The site addressed here on phosphopantetheine adenylyltransferase, an enzyme of coenzyme A biosynthesis, poses a mixed chemical problem. Leucine, methionine and tyrosine side chains lie alongside acids, arginines and serines, so a binder must cover nonpolar surface while supplying partners for the polar groups it buries. All structures and binding outcomes below are computed predictions, and none comes from an assay.

The target, from Alphaproteobacteria, has the sequence: MKNSIGVFAGSFDPITFGHIDIIERCLTIVDTLVIAIGAQHSKAALFTPQERLDLIAETVKSDRLQLVTFDGLLVDEAKRLNANFLIRSIRNGQDFEYEKTMATMNKQLSGIETINLFANPQYSHISSSIVRQIAKMEGDISKFVPKNIVNSIKRKLN

The starting binder, an 84-residue minibinder with three helices, is: MTLEELERKIMSDVQNLQMEEDDLNPEDEADAKRQKKLRKEMRKHLKGLVKAFAAEYKAKGKGLSKRNRLVLFEARQLIKNLAQ

Structure prediction before any mutation:
Amino acid sequence: MKNSIGVFAGSFDPITFGHIDIIERCLTIVDTLVIAIGAQHSKAALFTPQERLDLIAETVKSDRLQLVTFDGLLVDEAKRLNANFLIRSIRNGQDFEYEKTMATMNKQLSGIETINLFANPQYSHISSSIVRQIAKMEGDISKFVPKNIVNSIKRKLN
Amino acid sequence: MTLEELERKIMSDVQNLQMEEDDLNPEDEADAKRQKKLRKEMRKHLKGLVKAFAAEYKAKGKGLSKRNRLVLFEARQLIKNLAQ
């Protein structure tokens, strides 16, 4: 494949070092990486979808990175983008069979392959949920997210 | 619902579960409890969808595709995996 396209979907509310690790590793594997954010707003969301896109663009600078919102099925969006792969992270062995089943279903139903990357162990404890929880308690989140994200969260909560 | 509609509903519901779980910290007690609740609710929901799929599959009779059989198999495996 001469110009491969991968799609990495998530909420990114906010983007974390765990996400950044996966993004950077994917950029060594595919020619273009599309970050796809579900457009559906949640009452619990810290940032709007557009705010999340802007923060990702500020955080990871690459001319091979594209950012979209999507509604509905990810496999339909991937097809619209002519993507070759979905990108998934596996954080632990308990998720392996679950991820295998999902990748198999997506390929069977849509023809799209999934690339599964094992999470870097040093980041496997990081999640957007824990970042939001710590930030709301006015705790230090600098070990989980880059400085610009720390500053953006502080502004959002004030 | 048609077989196609049921397939897409299964895909949509499972995608939503994946997105919910991706946001959670499995080492956090509250998030682990939320994950368990999400999986229990999804497992019950999927059993209903798989039952509907199997009924529609049988109603189509002879000539059903290899695709339909594989989807049913994988959906049943997912139900099993969500119980763990």

Each design is made from the baseline, the best sequence up to that point, and compared with it. Changes always refer to the binder.

Design 1 is Leu24Asn + Arg67Tyr. Leu24, in the loop after helix 1, hydrogen-bonds through its backbone to target Arg91, while Arg67, in helix 3, bonds to the backbone of target Gln108 and Leu109. Once this variant is adopted, the binder is predicted to bind more loosely, so it is set aside. Asn24 keeps the backbone bond, but Tyr67 only rests against target Gln108. Losing arginine's hydrogen bonds is a plausible cost, though the two changes cannot be separated.

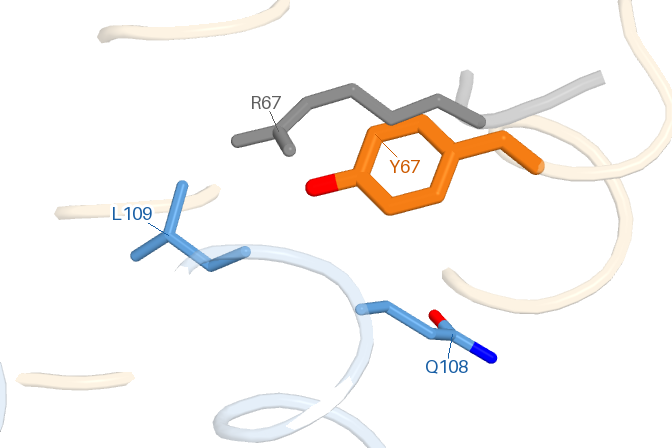
Arg67Tyr beside target Gln108 and Leu109, with the old side chain gray, the new one orange and target residues blue, as in all close-ups. The close-ups each come from a single predicted structure, whose polar contacts are dashed; some don't hold up in repeat predictions, and the text doesn't count them.

Design 2 is Glu21Tyr + Asp28Tyr. Glu21, in helix 1, bonds through its backbone to target Arg91, and loop residue Asp28 only grazes target Ile130 and Gln133. Judged against the baseline, the pair confers improved predicted binding and is carried forward. Tyr21 packs and hydrogen-bonds with target Asp95, and Tyr28 lies against target Ile130. Replacing an acid near an aspartate and covering an isoleucine could each help, and neither is tested alone.

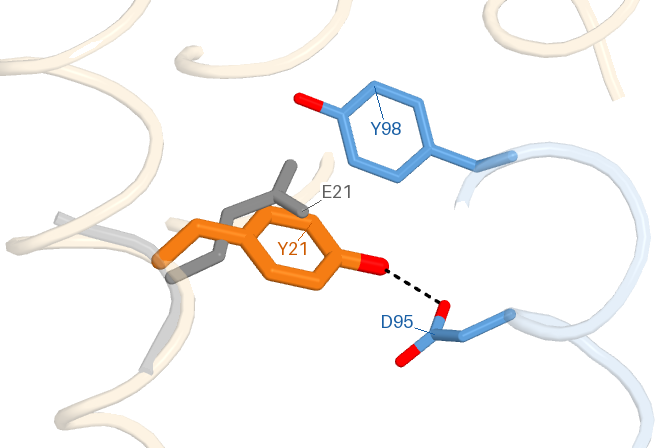
Glu21Tyr with target Asp95 and Tyr98.

Design 3 is Met19Ile + Asn25Ser. Met19, in helix 1, contacts target Phe70, and loop residue Asn25 bonds to the backbone of target His125. The prediction marks this as probably neutral, and the baseline stands. Ile19 shifts to target Ser11, while Ser25 preserves the hydrogen bond, suggesting that either small polar residue can serve there.

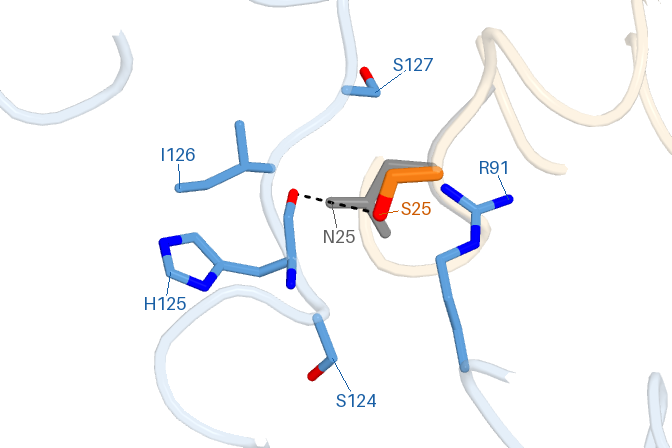
Asn25Ser with target Arg91 and the stretch from Ser124 to Ser127.

Design 4 is Val71Ile. Val71, in helix 3, sits just at the edge of target Met105, Gln108 and Leu109. After the change, the binder is expected to bind much as before, and valine is retained. Ile71 packs against target Gln108 and Leu109, but the extra methylene apparently buries too little to matter.

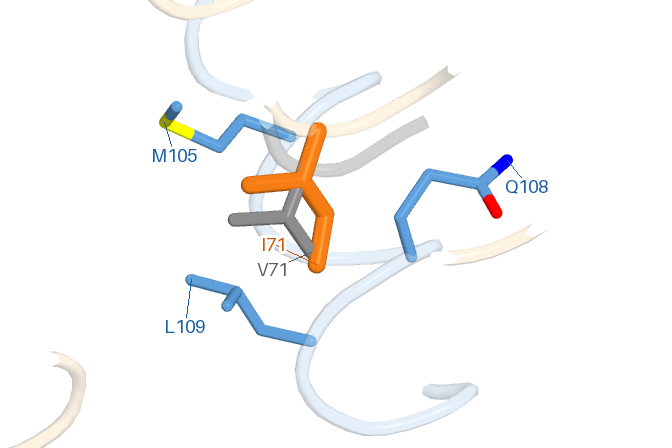
Val71Ile with target Met105, Gln108 and Leu109.

Design 5 is Arg39His + Leu82Ala. Arg39, in helix 2, brushes target Gln94, and Leu82, near the end of helix 3, rests on target Tyr98. Grafting the pair onto the baseline greatly loosens its modelled grip, and it is dropped. Both new residues contact target Tyr98, but binder Gln18 loses its hydrogen bond to that tyrosine, and binder Asp31 its bond to target Ser129. These indirect losses, or poorer coverage of the ring by alanine, may be responsible.

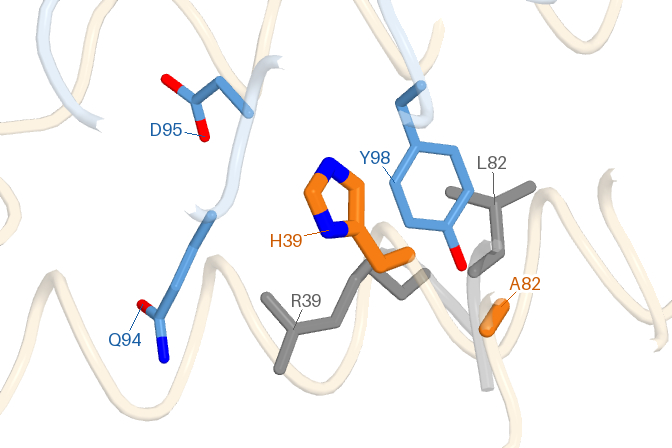
Arg39His + Leu82Ala with target Gln94, Asp95 and Tyr98.

Design 6 is Met19Glu + Asp31Lys. Met19 lies against target Phe70, and Asp31, in helix 2, hydrogen-bonds to target Ser129 and Gln133. With these changes in place, the binder is predicted to hold the target more loosely, and the baseline stays. Neither new residue finds a stable partner. Glutamate is a poor match for a phenyl ring, and lysine cannot accept hydrogen bonds as aspartate does, so both may contribute.

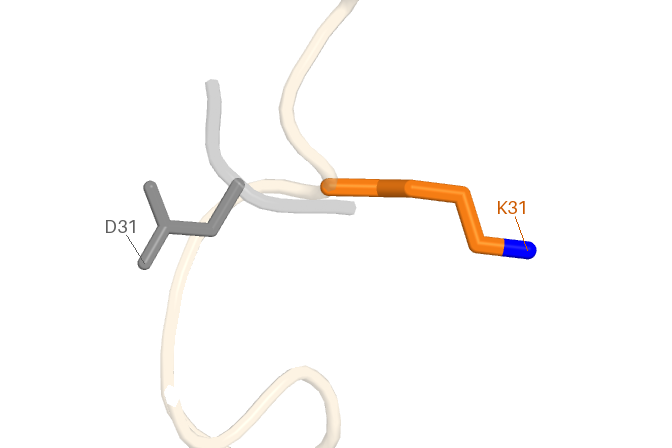
Asp31Lys, with the old binder superimposed on the new pose and no target residue near enough to be drawn.

Design 7 is Leu82Phe, at the leucine that rests on target Tyr98. Relative to the baseline, it confers diminished predicted binding and is not kept. Phe82 still meets the tyrosine, but neighbouring binder Asn81 no longer packs against target Glu97. Together with the alanine variant, this suggests that leucine's size and shape suit the space.

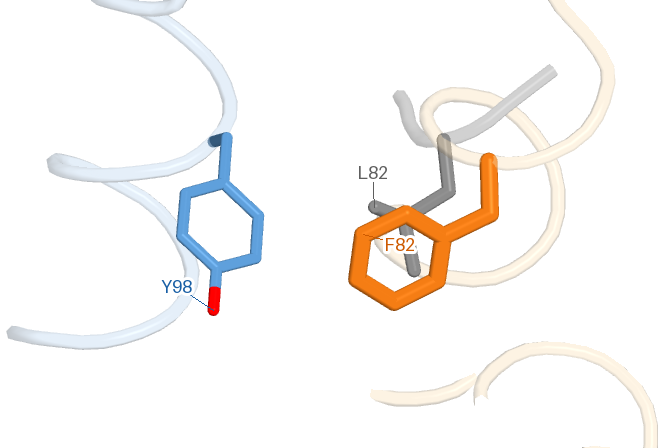
Leu82Phe with target Tyr98.

Design 8 is Asp23Tyr + Leu24Asp. Asp23, at the end of helix 1, forms a salt bridge with target Arg132 and a backbone-to-backbone bond with target Ser129, while the Leu24 backbone bonds to target Arg91. The computed verdict is probably a much worse binder, and the pair is discarded. Tyr23 packs against target Ser11, Asp13 and Arg132, and Asp24 makes only glancing contact. The salt bridge and backbone bonds are gone, and aromatic packing seems unable to replace them.

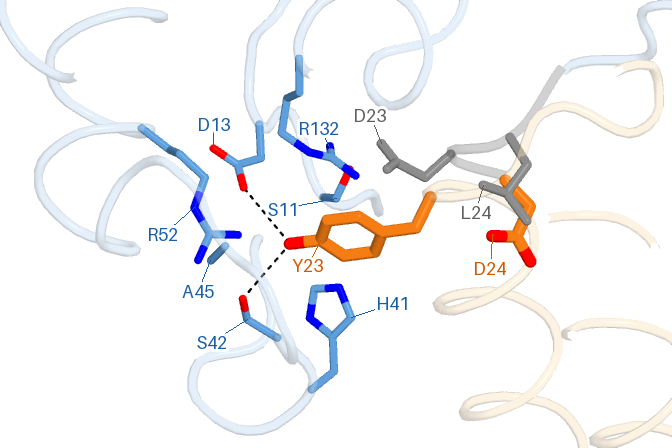
Asp23Tyr + Leu24Asp with target residues including Ser11, Asp13 and Arg132.

Design 9 is Asp31Ile, replacing the acid that bonds to target Ser129 and Gln133. After this change, the binder is expected to bind far more loosely, and aspartate is retained. The complex cannot be modelled with confidence, so no new contacts can be described. Isoleucine, like lysine, lacks a side-chain hydrogen-bond acceptor, and this single change points to the aspartate as an anchor.

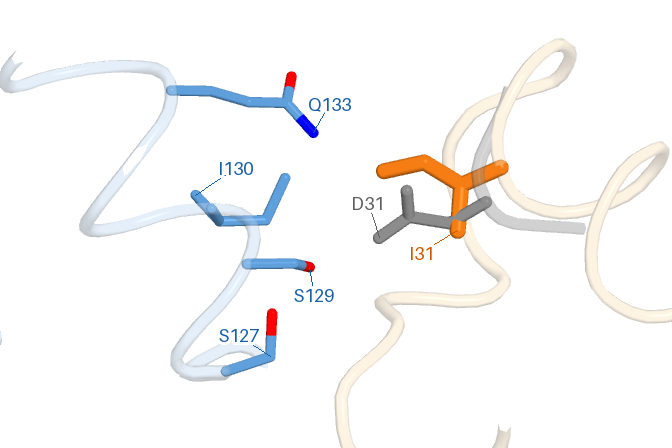
Asp31Ile with target Ser127, Ser129, Ile130 and Gln133.

Design 10 is Arg8Leu + Leu24Phe. Arg8, in helix 1, forms a salt bridge with target Asp76, and Leu24 makes its backbone bond to target Arg91. Introducing both loosens the predicted grip, and neither is kept. Phe24 preserves the bond and adds contact with target Ser129, but Leu8 scarcely reaches target Leu73. The missing ion pair is a likely cost, although the phenylalanine may share responsibility.

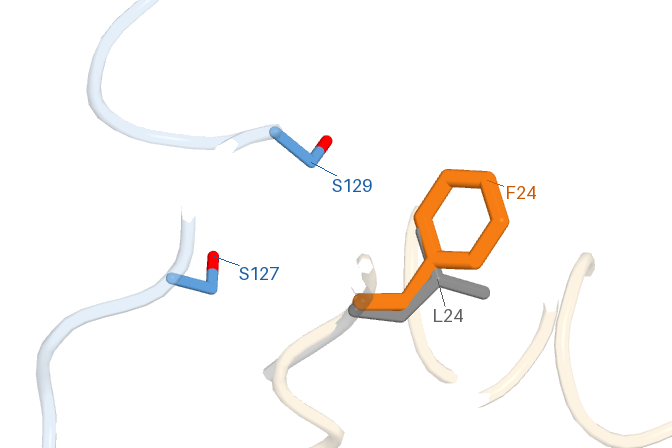
Leu24Phe with target Ser127 and Ser129.

Design 11 is Glu7Lys + Tyr28Lys. Glu7, in helix 1, leans on target Leu109, and Tyr28 on target Ile130. Once the lysines are adopted, the modelled binder binds more loosely, so the baseline stands. Both contacts persist, and Lys28 even adds a hydrogen bond to target Gln133, so the contacts do not explain the decline.

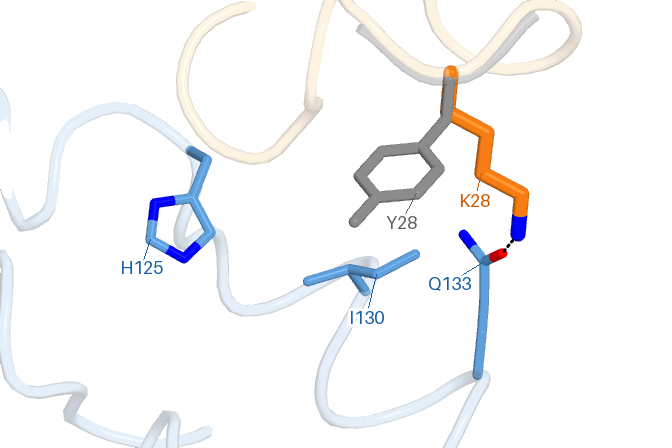
Tyr28Lys with target His125, Ile130 and Gln133.

Design 12 is Gln18Arg. Gln18, in helix 1, packs against target Arg88 and Tyr98 and hydrogen-bonds to the latter. Compared with the baseline, the change confers improved predicted binding and is carried forward. Arg18 stays against the tyrosine while gaining a salt bridge to target Asp95 and a hydrogen bond to target Gln94. These presumably outweigh the nearby positive charge of target Arg88.

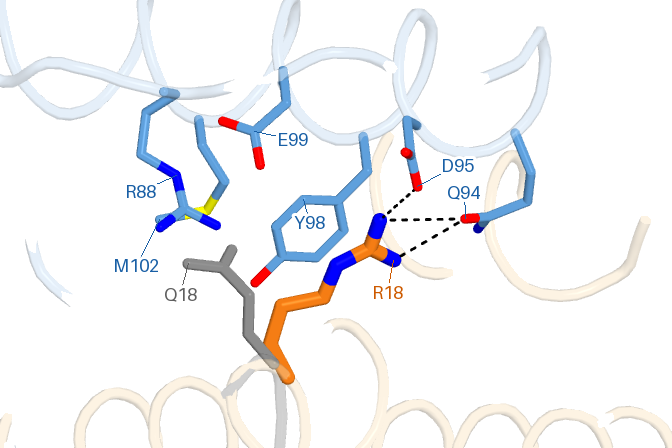
Gln18Arg with target residues including Arg88, Gln94, Asp95 and Tyr98.

Design 13 is Glu74Phe. Binder Glu74, in helix 3, lies against target Thr101, Thr104 and Met105. The prediction classes this as probably neutral, and the baseline is unchanged. Phe74 packs against target Thr104, Met105 and Gln108, apparently exchanging one adequate fit for another.

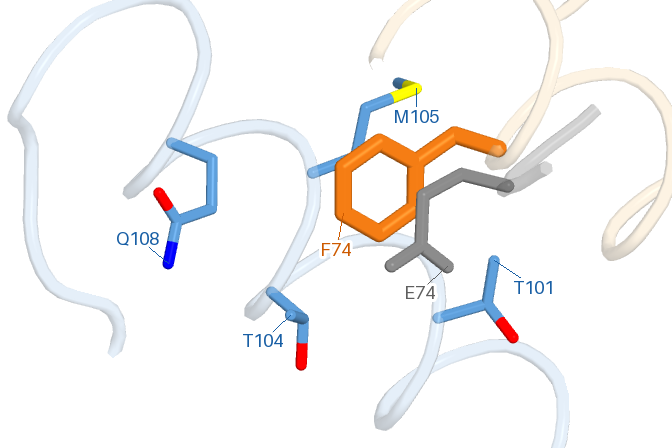
Glu74Phe with target Thr101, Thr104, Met105 and Gln108.

Design 14 is Glu7Tyr + Glu74Phe. In the current baseline, Glu7 only skims target Leu109, while binder Glu74 lies against target Thr101, Thr104 and Met105. After both changes, the binder is expected to bind more tightly, and both are carried forward. Tyr7 packs against target Leu109, as does binder Leu70, and Phe74 makes the same contacts as in design 13. Since Glu74Phe alone is neutral, the gain probably comes from tyrosine covering the leucine, either independently or together with Phe74.

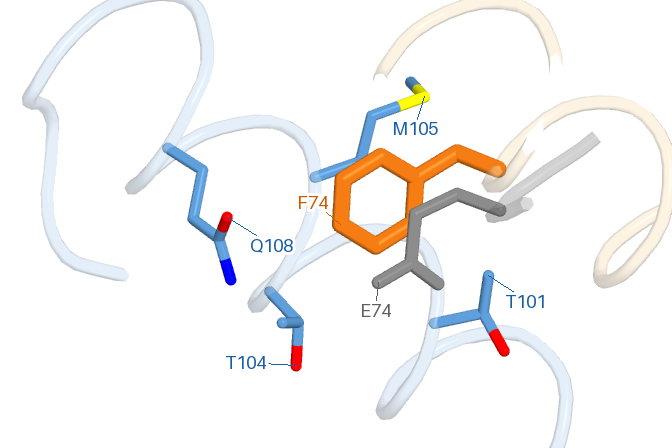
Glu74Phe in the double variant, with target Thr101, Thr104, Met105 and Gln108.

Design 15 is Glu27Ile + Gln84Tyr. Loop residue Glu27 lightly touches target Ser124 and His125, and the terminal Gln84 grazes target Glu97. Grafting these onto the baseline leaves its predicted grip about the same, and they are not kept. Ile27 packs against target His125 and Tyr84 against target Gln94, but binder Tyr21, Asp23 and Asn25 lose hydrogen bonds, which may offset the added contact.

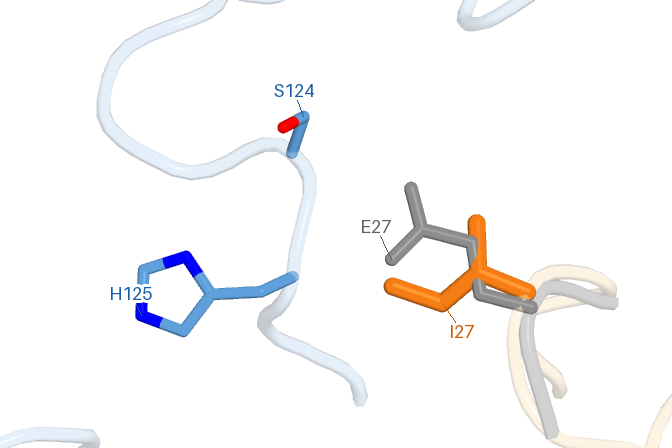
Glu27Ile with target Ser124 and His125.

Design 16 is Gln15Glu. Gln15, in helix 1, bonds to the backbone of target Gly72 and Leu74 and packs against target Leu73 and Leu74. With glutamate installed, the binder is predicted to bind much as before, and glutamine stays. Glu15 keeps the bond to target Leu74, while binder Ser12 takes over the one to target Gly72, perhaps compensating for the lost amide donor.

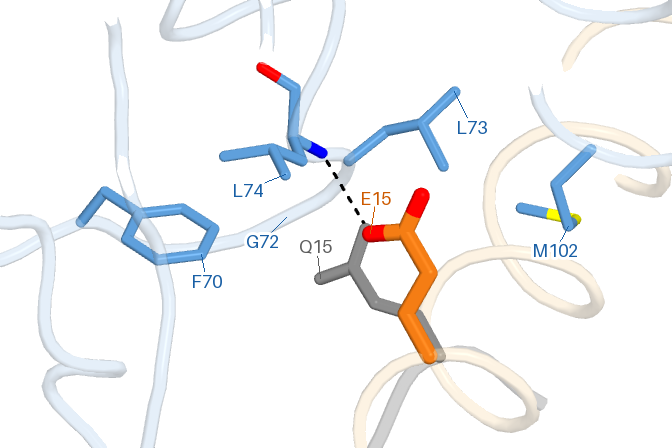
Gln15Glu with target residues including Gly72, Leu73 and Leu74.

Design 17 is Leu24Thr + Glu27Asn. The Leu24 backbone bonds to target Arg91, and Glu27 is at the fringe of target Ser124 and His125. Judged against the baseline, the pair confers sharply diminished predicted binding and is discarded. Contacts at both positions are essentially unchanged and do not explain the result. Elsewhere, binder Asp22 loses its backbone bond to target Arg91 and binder Tyr7 leaves target Leu109. Leu24 may help shape the loop, although it is never changed alone.

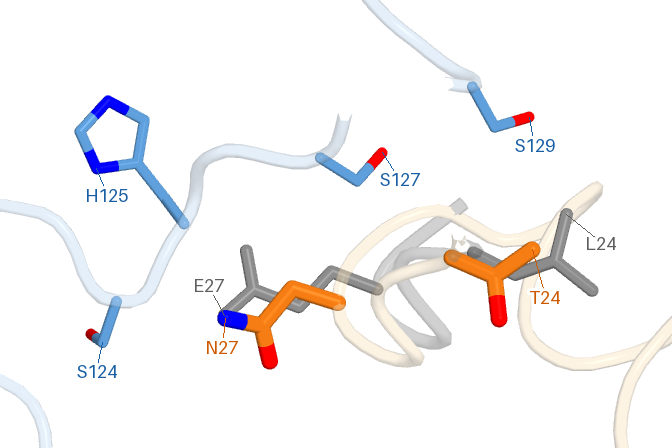
Leu24Thr + Glu27Asn with target Ser124, His125, Ser127 and Ser129.

Design 18 is Arg18Tyr + Arg39Val. Arg18 pairs with target Asp95 and packs against target Tyr98, near target Arg88, while Arg39 brushes target Gln94. The computed verdict is probably a neutral change, and the baseline stands. Tyr18 keeps the contact with target Tyr98 and hydrogen-bonds to target Glu99, while Val39 has no lasting partner. The new bond and relief from like-charge repulsion may balance the lost salt bridge.

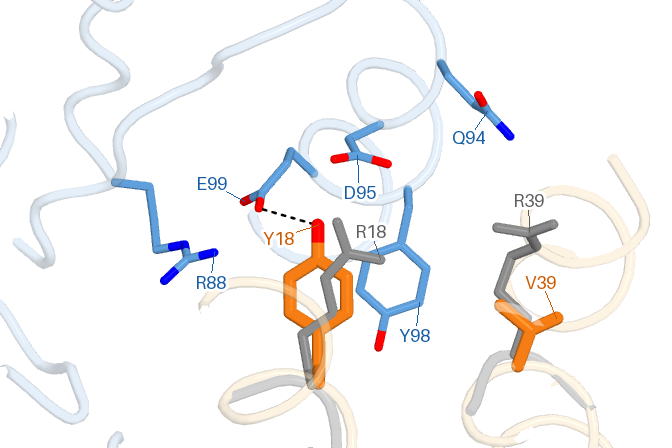
Arg18Tyr + Arg39Val with target Arg88, Gln94, Asp95, Tyr98 and Glu99.

The best sequence overall is design 14, which differs from the start by Glu7Tyr + Gln18Arg + Glu21Tyr + Asp28Tyr + Glu74Phe. It has a confidently modelled interface and is predicted to bind far better than the starting binder.

Its sequence is: MTLEELYRKIMSDVQNLRMEYDDLNPEYEADAKRQKKLRKEMRKHLKGLVKAFAAEYKAKGKGLSKRNRLVLFFARQLIKNLAQ

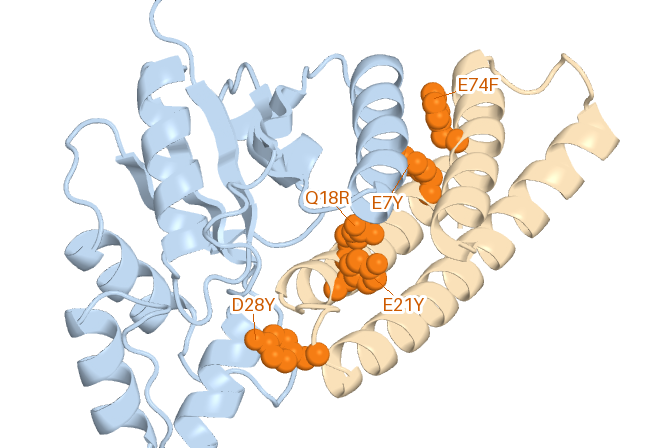
The whole final complex, with the target pale blue, the binder pale orange and side chains that differ from the start shown as orange spheres.

The predictions favor a binder that covers this target's nonpolar patches while preserving its polar anchors. For coverage, they favor tyrosine at binder position 7 against target Leu109 and, less certainly, at 28 against target Ile130. Binder Met11 meets target Met102 and Met105, and binder Leu78 and Leu82 meet target Tyr98, with leucine preferred to phenylalanine at 82. Position 18 favors a large residue that packs against target Tyr98 and reaches a nearby target acid: arginine, or possibly tyrosine. Binder Tyr21 offers a hydroxyl to target Gln94 or Asp95.

The best-supported polar anchor is binder Asp31, facing target Ser129 and Gln133. Evidence from paired changes also favors keeping binder Asp23 opposite target Arg132, binder Arg8 opposite target Asp76, and binder Arg67 at the backbone of target Leu109. Binder Asp22, which pairs with target Arg88 and Arg91, is untested. Similar residues appear interchangeable at binder positions 15, 25 and 71, and position 74 accepts glutamate or phenylalanine. The predictions disfavor trading a salt bridge or anchoring hydrogen bond for packing alone, and they counsel against replacing binder Leu24, since every design that does so fares worse.